Designing a minibinder against coproporphyrinogen III oxidase

A valine at the very end of the target chain marks this site, lying among loops and strands that offer hydrophobic side chains, acidic groups and exposed backbone. The target is coproporphyrinogen III oxidase from Enterococcus moraviensis, possibly just one domain of it. All structures and binding effects here come from computation, not measurement.

Target sequence: MNQLFPLEKNNEMKGIYLALEHEFALFKSEKEIVFNKESRKSMIRIDDYFIIYTMDTLMWIPSYWENLEQKKMGINYYGTTLFNEEGTKKLLQLIVSWQQVFNNSPEKFDLSTEFIAEDGVFYKEKVEKKVLLSKLNNLENLCREALEQEMLLVHFGV

Starting binder, 64 residues: SVEAVVRDMRKIMRGNNIEKARELLQQIKDGKFPLTDEQRENLIRQLTRFIEEMEALLAAEAAQ

The predicted pose of the binder on its target:
């Protein structure tokens, strides 16, 4: 029926798993926050599995949800998160720490992420070390730029 | 709920099921789920990107 892409046969052989992504960008102010096709071209993308895997640590970071009136902690998973100077500094430290953790990994490994209640097991996300570290490096650089340029760091969720 | 939709999206994406992705995308556009405008826009974006990338991969394979 729906066999245009050989789902059952070639998933792992082709090594291509497109998944949910979180996007991060810098804006000079809340009024300038925009999420469209053009602004997405310059955004940094972080895979959803990383956000899920590290969620408890992300909840330590002070943030604002949707606008600068709603001070919260952590990531607004289904919406927009704004980080001011305080939050960006703490996020930067956290991302650098996760880079150090993953520097210890094999070149390819599994992460246990979502618990699949129907099967009673954790989903095993297949990770390539170099790809993950490259994306975390991009987020680190974005955090540093936000601090240097005194801009808002904005997260767009899933 | 938005959580339930996202779980379905993960299943669809993990399975590379482009036809199910198209069906879910249309259901979201049709307002079948109680989503906020921001949530709807975000999920449409994610599914559209997935479908476009899958279509590109299928086209590249056909060109071999």
């Amino acid at each position: 029926m729906n066999q245009l892409f050989p789902l059952e046969k070639n998933n792992e052989m082709k090594g291509i798993y497109l998944a949910l992504e979180h996007e991060f960008a810098l804006f000079k102010s809340e009024k300038e926050i925009v999420f469209n096709k053009e602004s997405r071209k310059s955004m940094i993308r972080i895979d959803d599995y990383f956000i899920i895997y590290t969620m408890d640590t992300l909840m330590w970071i002070p943030s604002y949800w949707e606008n600068l009136e709603q001070k919260k902690m952590g990531i607004n998973y289904y919406g927009t998160t704004l980080f001011n100077e305080e939050g960006t500094k703490k996020l930067l430290q956290l991302i650098v720490s996760w880079q150090q953790v993953f520097n210890n990994s094999p070149e390819k490994f599994d992460l246990s992420t979502e618990f699949i209640a129907e099967d009673g097991v954790f989903y095993k996300e297949k990770v390539e070390k170099k790809v993950l570290l490259s994306k975390l490096n991009n987020l680190e650089n974005l955090c540093r730029e936000a601090l240097e340029q005194e801009m808002l760091l904005v997260h767009f969720g899933v | 709920s938005v959580e339930a939709v996202v779980r379905d999206m993960r299943k669809i994406m993990r399975g590379n099921n482009i036809e199910k992705a198209r069906e879910l995308l249309q259901q979201i556009k049709d307002g079948k789920f109680p989503l906020t405008d921001e949530q709807r826009e975000n999920l449409i974006r994610q599914l559209t990107r997935f479908i476009e990338e899958m279509e590109a991969l299928l086209a590249a394979e056909a060109a071999q």

The binder presents its first and third helices to the target. Each step makes one or more substitutions in the template, the best design so far, and is judged against it. Substituted residues always belong to the binder.

Step 1 combines Asn17→Gln, Gln46→Lys and Glu53→Val. Asn17 has no steady target contact. In helix 3, Gln46 rests on target Leu20 and hydrogen-bonds to the backbone of target Glu21, while Glu53 lies against target Leu18. The variant's affinity is estimated to be far lower than the template's. Lys46 keeps the backbone bond but leaves Leu20 for target Gly157 and Val158, and the binder shifts. Lysine may be too long here, though the other substitutions could contribute.

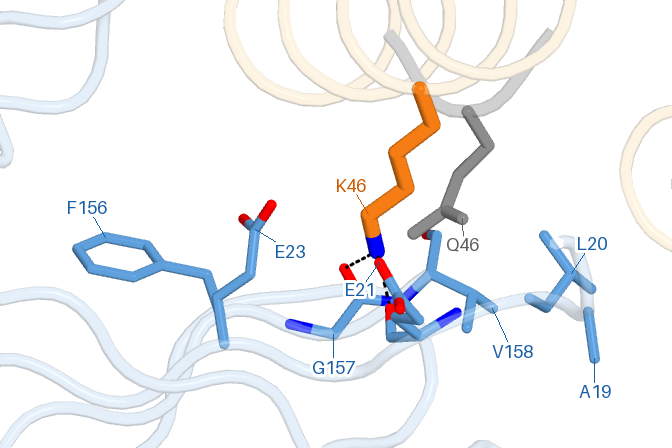
Gln46→Lys near target Leu20, Glu21 and Gly157, with the old side chain gray, the new one orange and target residues blue. Only one of the repeated predictions is pictured each time, with dashes for its possible hydrogen bonds; the discussion ignores those that don't recur across predictions.

Step 2 pairs Leu24→Met, at a helix 2 position with no steady target contact, with Gln46→Asn, at the residue meeting target Leu20 and Glu21. With both in place, predicted binding is stronger, and this becomes the template. Asn46 preserves both contacts, while binder Asn42 and Leu43 gain packing against target Gly157 and Val158. The shorter amide plausibly lets the helix settle closer, although this step cannot separate the two substitutions.

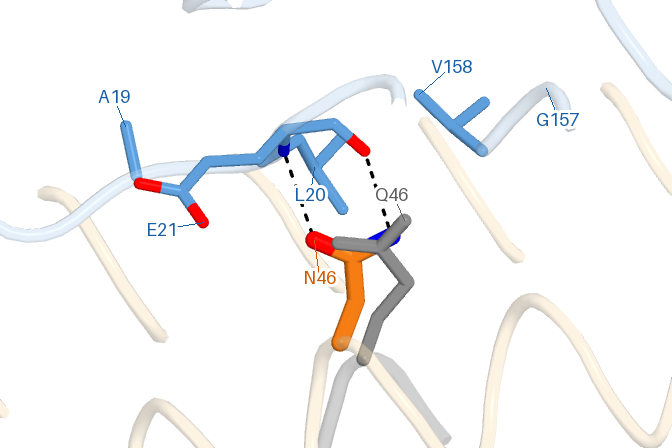
Gln46→Asn beside target Leu20 and Glu21.

Step 3 makes Met13→His, Arg14→Gln and Arg49→Leu. In helix 1, Met13 covers target Ala19 and Leu20, and Arg14 forms a salt bridge with target Glu114 and leans on Tyr123. Arg49 pairs with target Glu21 and bonds to the Ala19 backbone. The prediction comes out far worse. No reliable bound arrangement emerges, so the new contacts are unknown and no single substitution can be blamed.

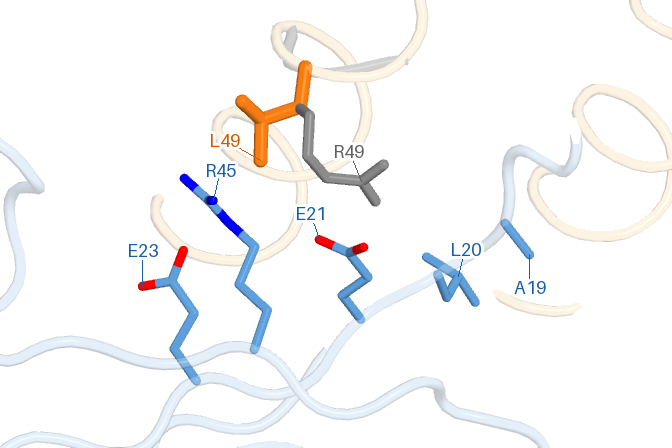
Arg49→Leu near target Ala19 and Glu21, with the variant superimposed on the template's pose.

Step 4 tries Arg10→Lys and Gln64→Ile. Arg10 bridges target Asp48 and Glu114 and hydrogen-bonds to Tyr77; the terminal Gln64 has no lasting partner. Affinity is estimated to be lower than the template's. Lys10 keeps all three partners and adds packing, so the contacts do not explain the loss. Arginine's broad guanidinium group may simply fit this acidic patch better.

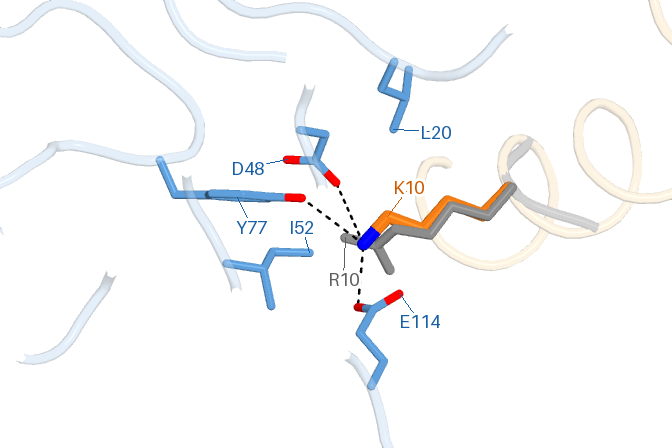
Arg10→Lys among target Asp48, Tyr77 and Glu114, with the old binder superimposed on the new pose.

Step 5 brings Val6→Ile, Met13→Phe and Glu19→Asp. Val6 touches target Tyr78, Met13 covers target Ala19 and Leu20, and Glu19 has no steady contact. With these in place, modelled binding is weaker. Ile6 additionally reaches target Leu20 and Val158, and Phe13 keeps methionine's partners, but binder Leu43 loses Val158. Extra bulk on helix 1 may crowd the interface.

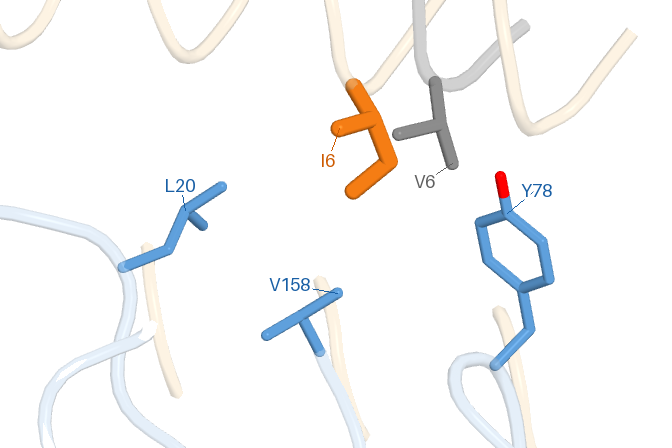
Val6→Ile near target Leu20, Tyr78 and Val158.

Step 6 makes Met9→Val, Asn16→Glu and Met54→Leu. The methionines lie against target Leu20 and Leu18 respectively, while loop residue Asn16 has no steady partner. The prediction improves, and all three are carried forward. The new side chains only graze the target, but binder Arg10 now packs against Leu20 and binder Arg45 bonds to the target's Glu21 backbone. Trimming the methionines may let these neighbors sit better, though the credit cannot be divided.

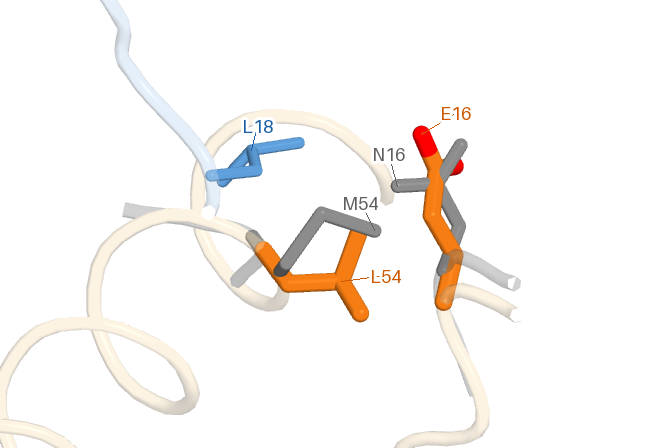
Asn16→Glu and Met54→Leu with target Leu18.

Step 7 is Glu38→Ser alone. Glu38, in helix 3, touches target Phe35 and Gly79, hydrogen-bonds to Thr80, and sits near the like charge of Glu66. Estimated affinity is higher, and Ser38 joins the template. Serine gives up Thr80 but hydrogen-bonds to Glu66, and binder Asn42 gains a bond to the target's Gly79 backbone. Exchanging repulsion for a hydrogen bond is the likely benefit, even though binder Arg10 loses its bridge to Glu114.

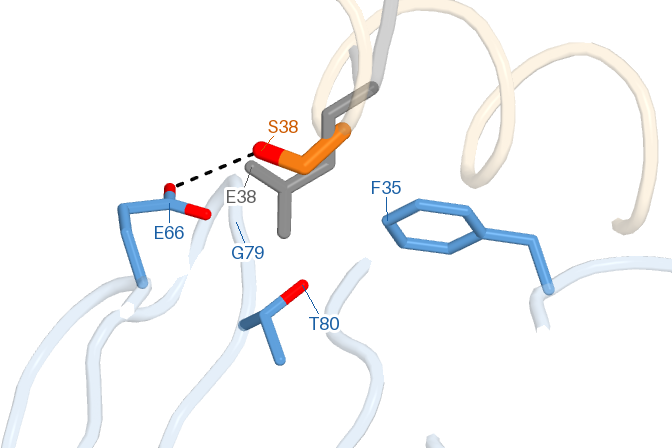
Glu38→Ser among target Phe35, Glu66, Gly79 and Thr80.

Step 8 combines Val2→Met, Leu43→Gln and Leu54→Met. Val2 rests on target Tyr78, Leu43 on target Val158, and Leu54 just brushes target Leu18. With these in place, predicted binding is much weaker. Both methionines pack against those same partners, but Gln43 hardly reaches Val158, and binder Ser38 loses its packing. A polar amide is probably a poor cover for the terminal valine, though it is not tested alone.

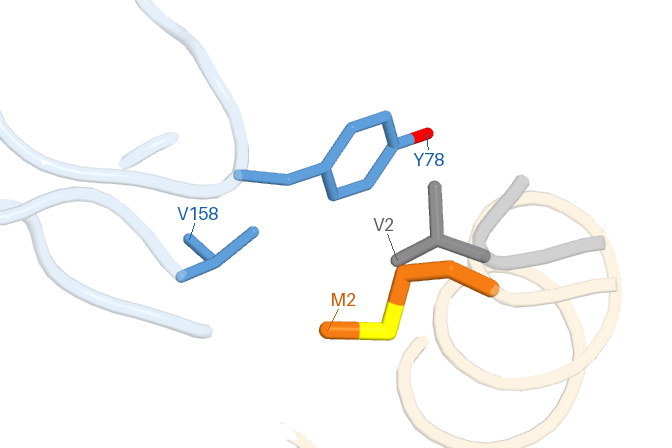
Val2→Met with target Tyr78 and Val158.

Step 9 makes Gln64→Lys at the binder's last residue, which has no steady target contact. The prediction is about the same, and the template stands. Lys64 finds no partner either, so its charge presumably matters little.

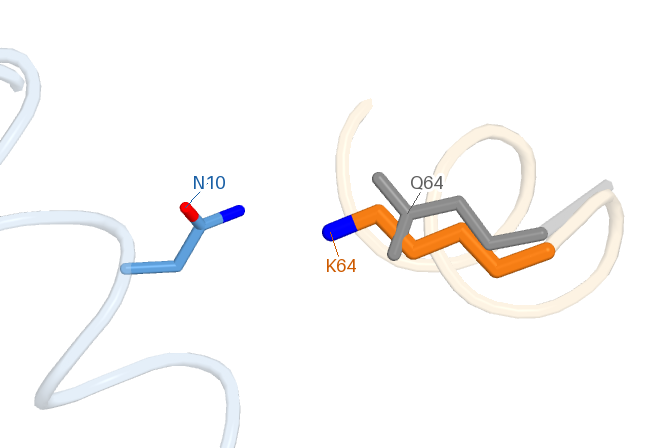
Gln64→Lys with target Asn10.

Step 10 makes Asn46→Gln, at the residue that rests on target Leu20 and bonds to the Glu21 backbone. Affinity is estimated to be far lower. Gln46 keeps both contacts and adds target Val158, but binder Arg45 loses its own bond to the Glu21 backbone. One extra methylene group is the only change, which suggests a tight space and supports crediting asparagine in step 2.

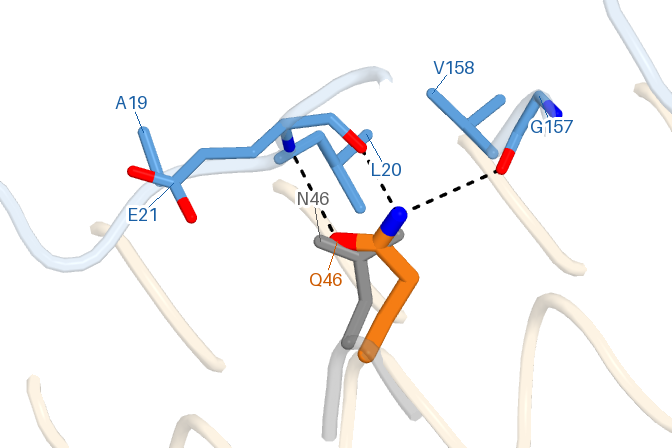
Asn46→Gln beside target Leu20, Glu21 and Val158.

Step 11 tries Arg14→Ile, Asn42→Arg and Arg49→Tyr. The arginines pair with target Glu114 and Glu21 respectively. Asn42 bonds to the backbone of target Tyr78 and Gly79 and nestles against Phe156, Gly157 and Val158. With these in place, binding is predicted to be far weaker. As in step 3, which also replaces both arginines, no dependable complex is found. Arginine may also be too large for position 42, but the causes cannot be separated.

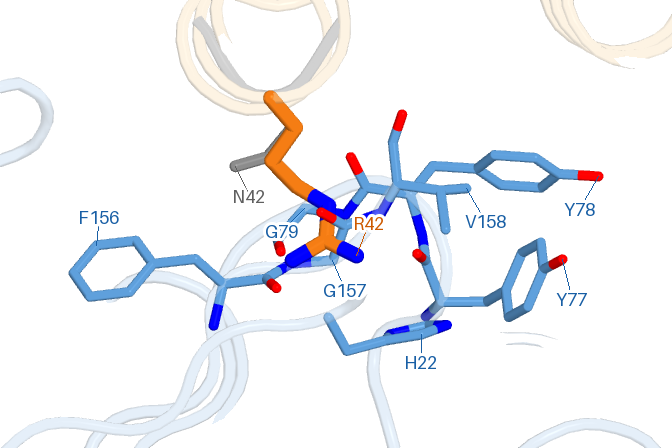
Asn42→Arg near target Tyr78, Gly79 and Val158, with the variant superimposed on the template's pose.

Step 12 makes Asn46→Ile, again at the contact with target Leu20 and the Glu21 backbone. The prediction is much worse. Ile46 packs against Leu20 and Val158, but its side chain cannot hydrogen-bond. The binder moves, and its Arg49 loses the target's Ala19 backbone. This position apparently needs polarity as well as compactness.

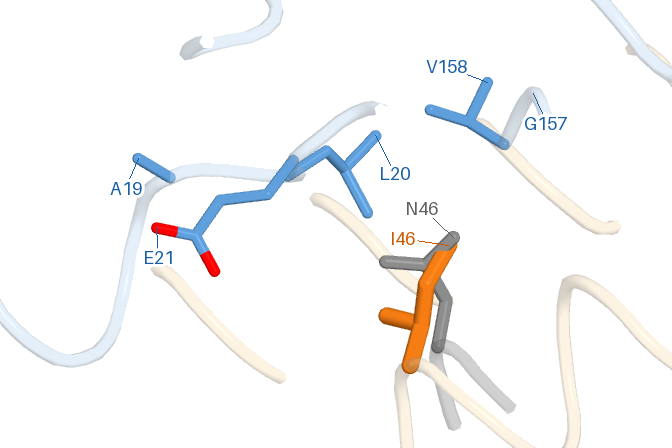
Asn46→Ile beside target Leu20, Glu21 and Val158.

Step 13 combines Ile18→Leu, Glu19→Asp and Arg49→Glu. The first two, in helix 2, have no steady target contact; Arg49 engages target Ala19 and Glu21. Estimated affinity is close to the template's, and the substitutions are not kept. Glu49 sits near the like charges of target Glu21 and Glu23 but forms a salt bridge with the target's Arg45, which may compensate. Arg49 thus looks replaceable, shifting suspicion in steps 3 and 11 toward the other substitutions, including the shared loss of Arg14.

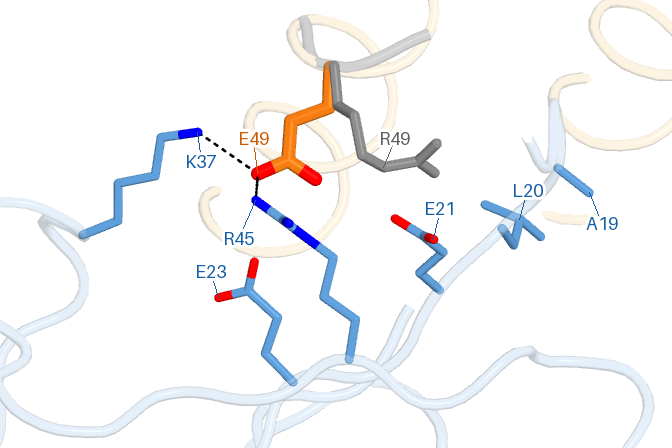
Arg49→Glu near target Glu21, Glu23 and Arg45.

Step 14 pairs Val2→Leu, at the contact with target Tyr78, with Asn42→Glu, at the residue bonded to the target's Tyr78 and Gly79 backbone. With both in place, modelled binding is far weaker. Leu2 still meets Tyr78. Glu42 loses both backbone bonds and approaches the negative charge of target Glu23, while binder Ser38 loses its contacts. Position 42 is the likelier cause, since a carboxylate cannot donate hydrogen bonds as an amide does.

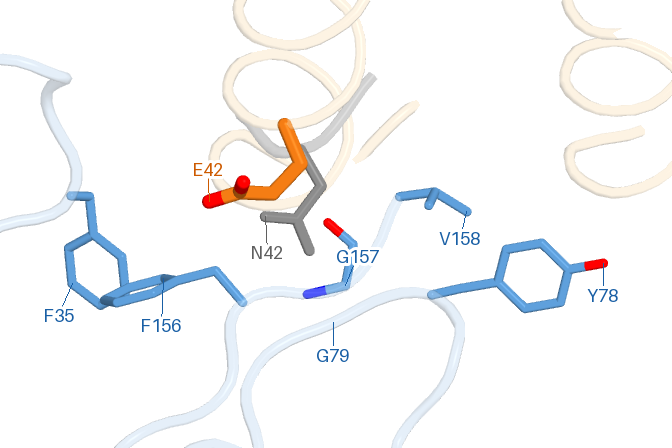
Asn42→Glu near target Tyr78, Gly79 and Val158.

Step 15 makes Glu16→Asn and Asn46→Gln. Glu16 has no steady partner, and Asn46 meets target Leu20 and Glu21. The prediction is worse. Asn16 only brushes target Asn11, while Gln46 again extends to Val158. The direction agrees with step 10, pointing to glutamine's length, though the contacts do not explain why this loss is smaller.

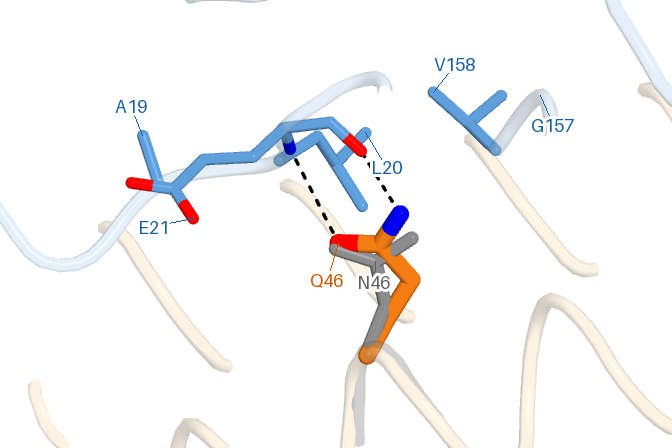
Asn46→Gln with target Leu20, Glu21 and Val158.

Step 16 tries Phe50→Glu and Gln64→His. Phe50, in helix 3, lies against target Leu18, and Gln64 has no lasting contact. Affinity is estimated to be lower. Glu50 still touches Leu18 and His64 finds no partner, so the probable cost is putting a charge where an aromatic ring covered a hydrophobic side chain.

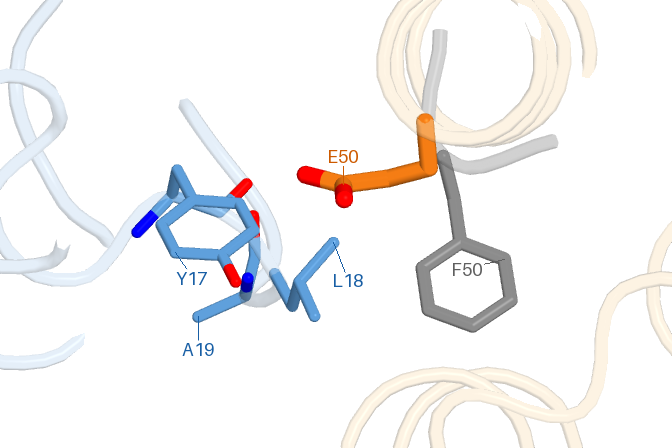
Phe50→Glu beside target Leu18.

The best design overall is the template from step 7, carrying Met9→Val, Asn16→Glu, Leu24→Met, Glu38→Ser, Gln46→Asn and Met54→Leu. It is predicted to bind far better than the starting binder, with a confidently modelled interface.

Final binder: SVEAVVRDVRKIMRGENIEKAREMLQQIKDGKFPLTDSQRENLIRNLTRFIEELEALLAAEAAQ

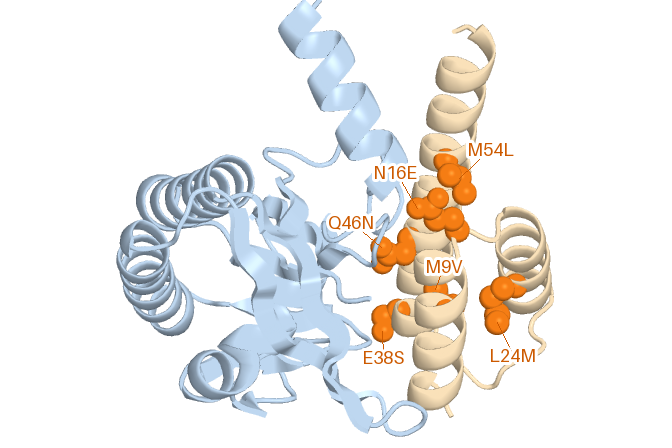
The final complex, with the target pale blue, the binder pale orange and side chains that differ from the start as orange spheres.

The predictions favor compact polar side chains along helix 3. The clearest cases, each tested alone, are Asn46 against the target's Glu21 backbone and Ser38 beside target Glu66. Asn42 appears to serve similarly at the target's Tyr78 and Gly79 backbone, and binder Arg45, never varied, ties together target Glu21, Glu23, Phe156 and Gly157.

On evidence from combined substitutions, the predictions also favor arginines at binder positions 10 and 14, facing target Asp48 and Glu114. They favor hydrophobic cover from binder Val2 and Val6 on Tyr78, Met13 on Ala19 and Leu20, Leu43 on Val158, and Phe50 on Leu18. Positions 49 and 64 tolerate some changes of charge. The things to avoid are a longer or nonpolar residue at 46, acids at 38 and probably 42, and probably also extra bulk on helix 1 or polar replacements at 43 and 50.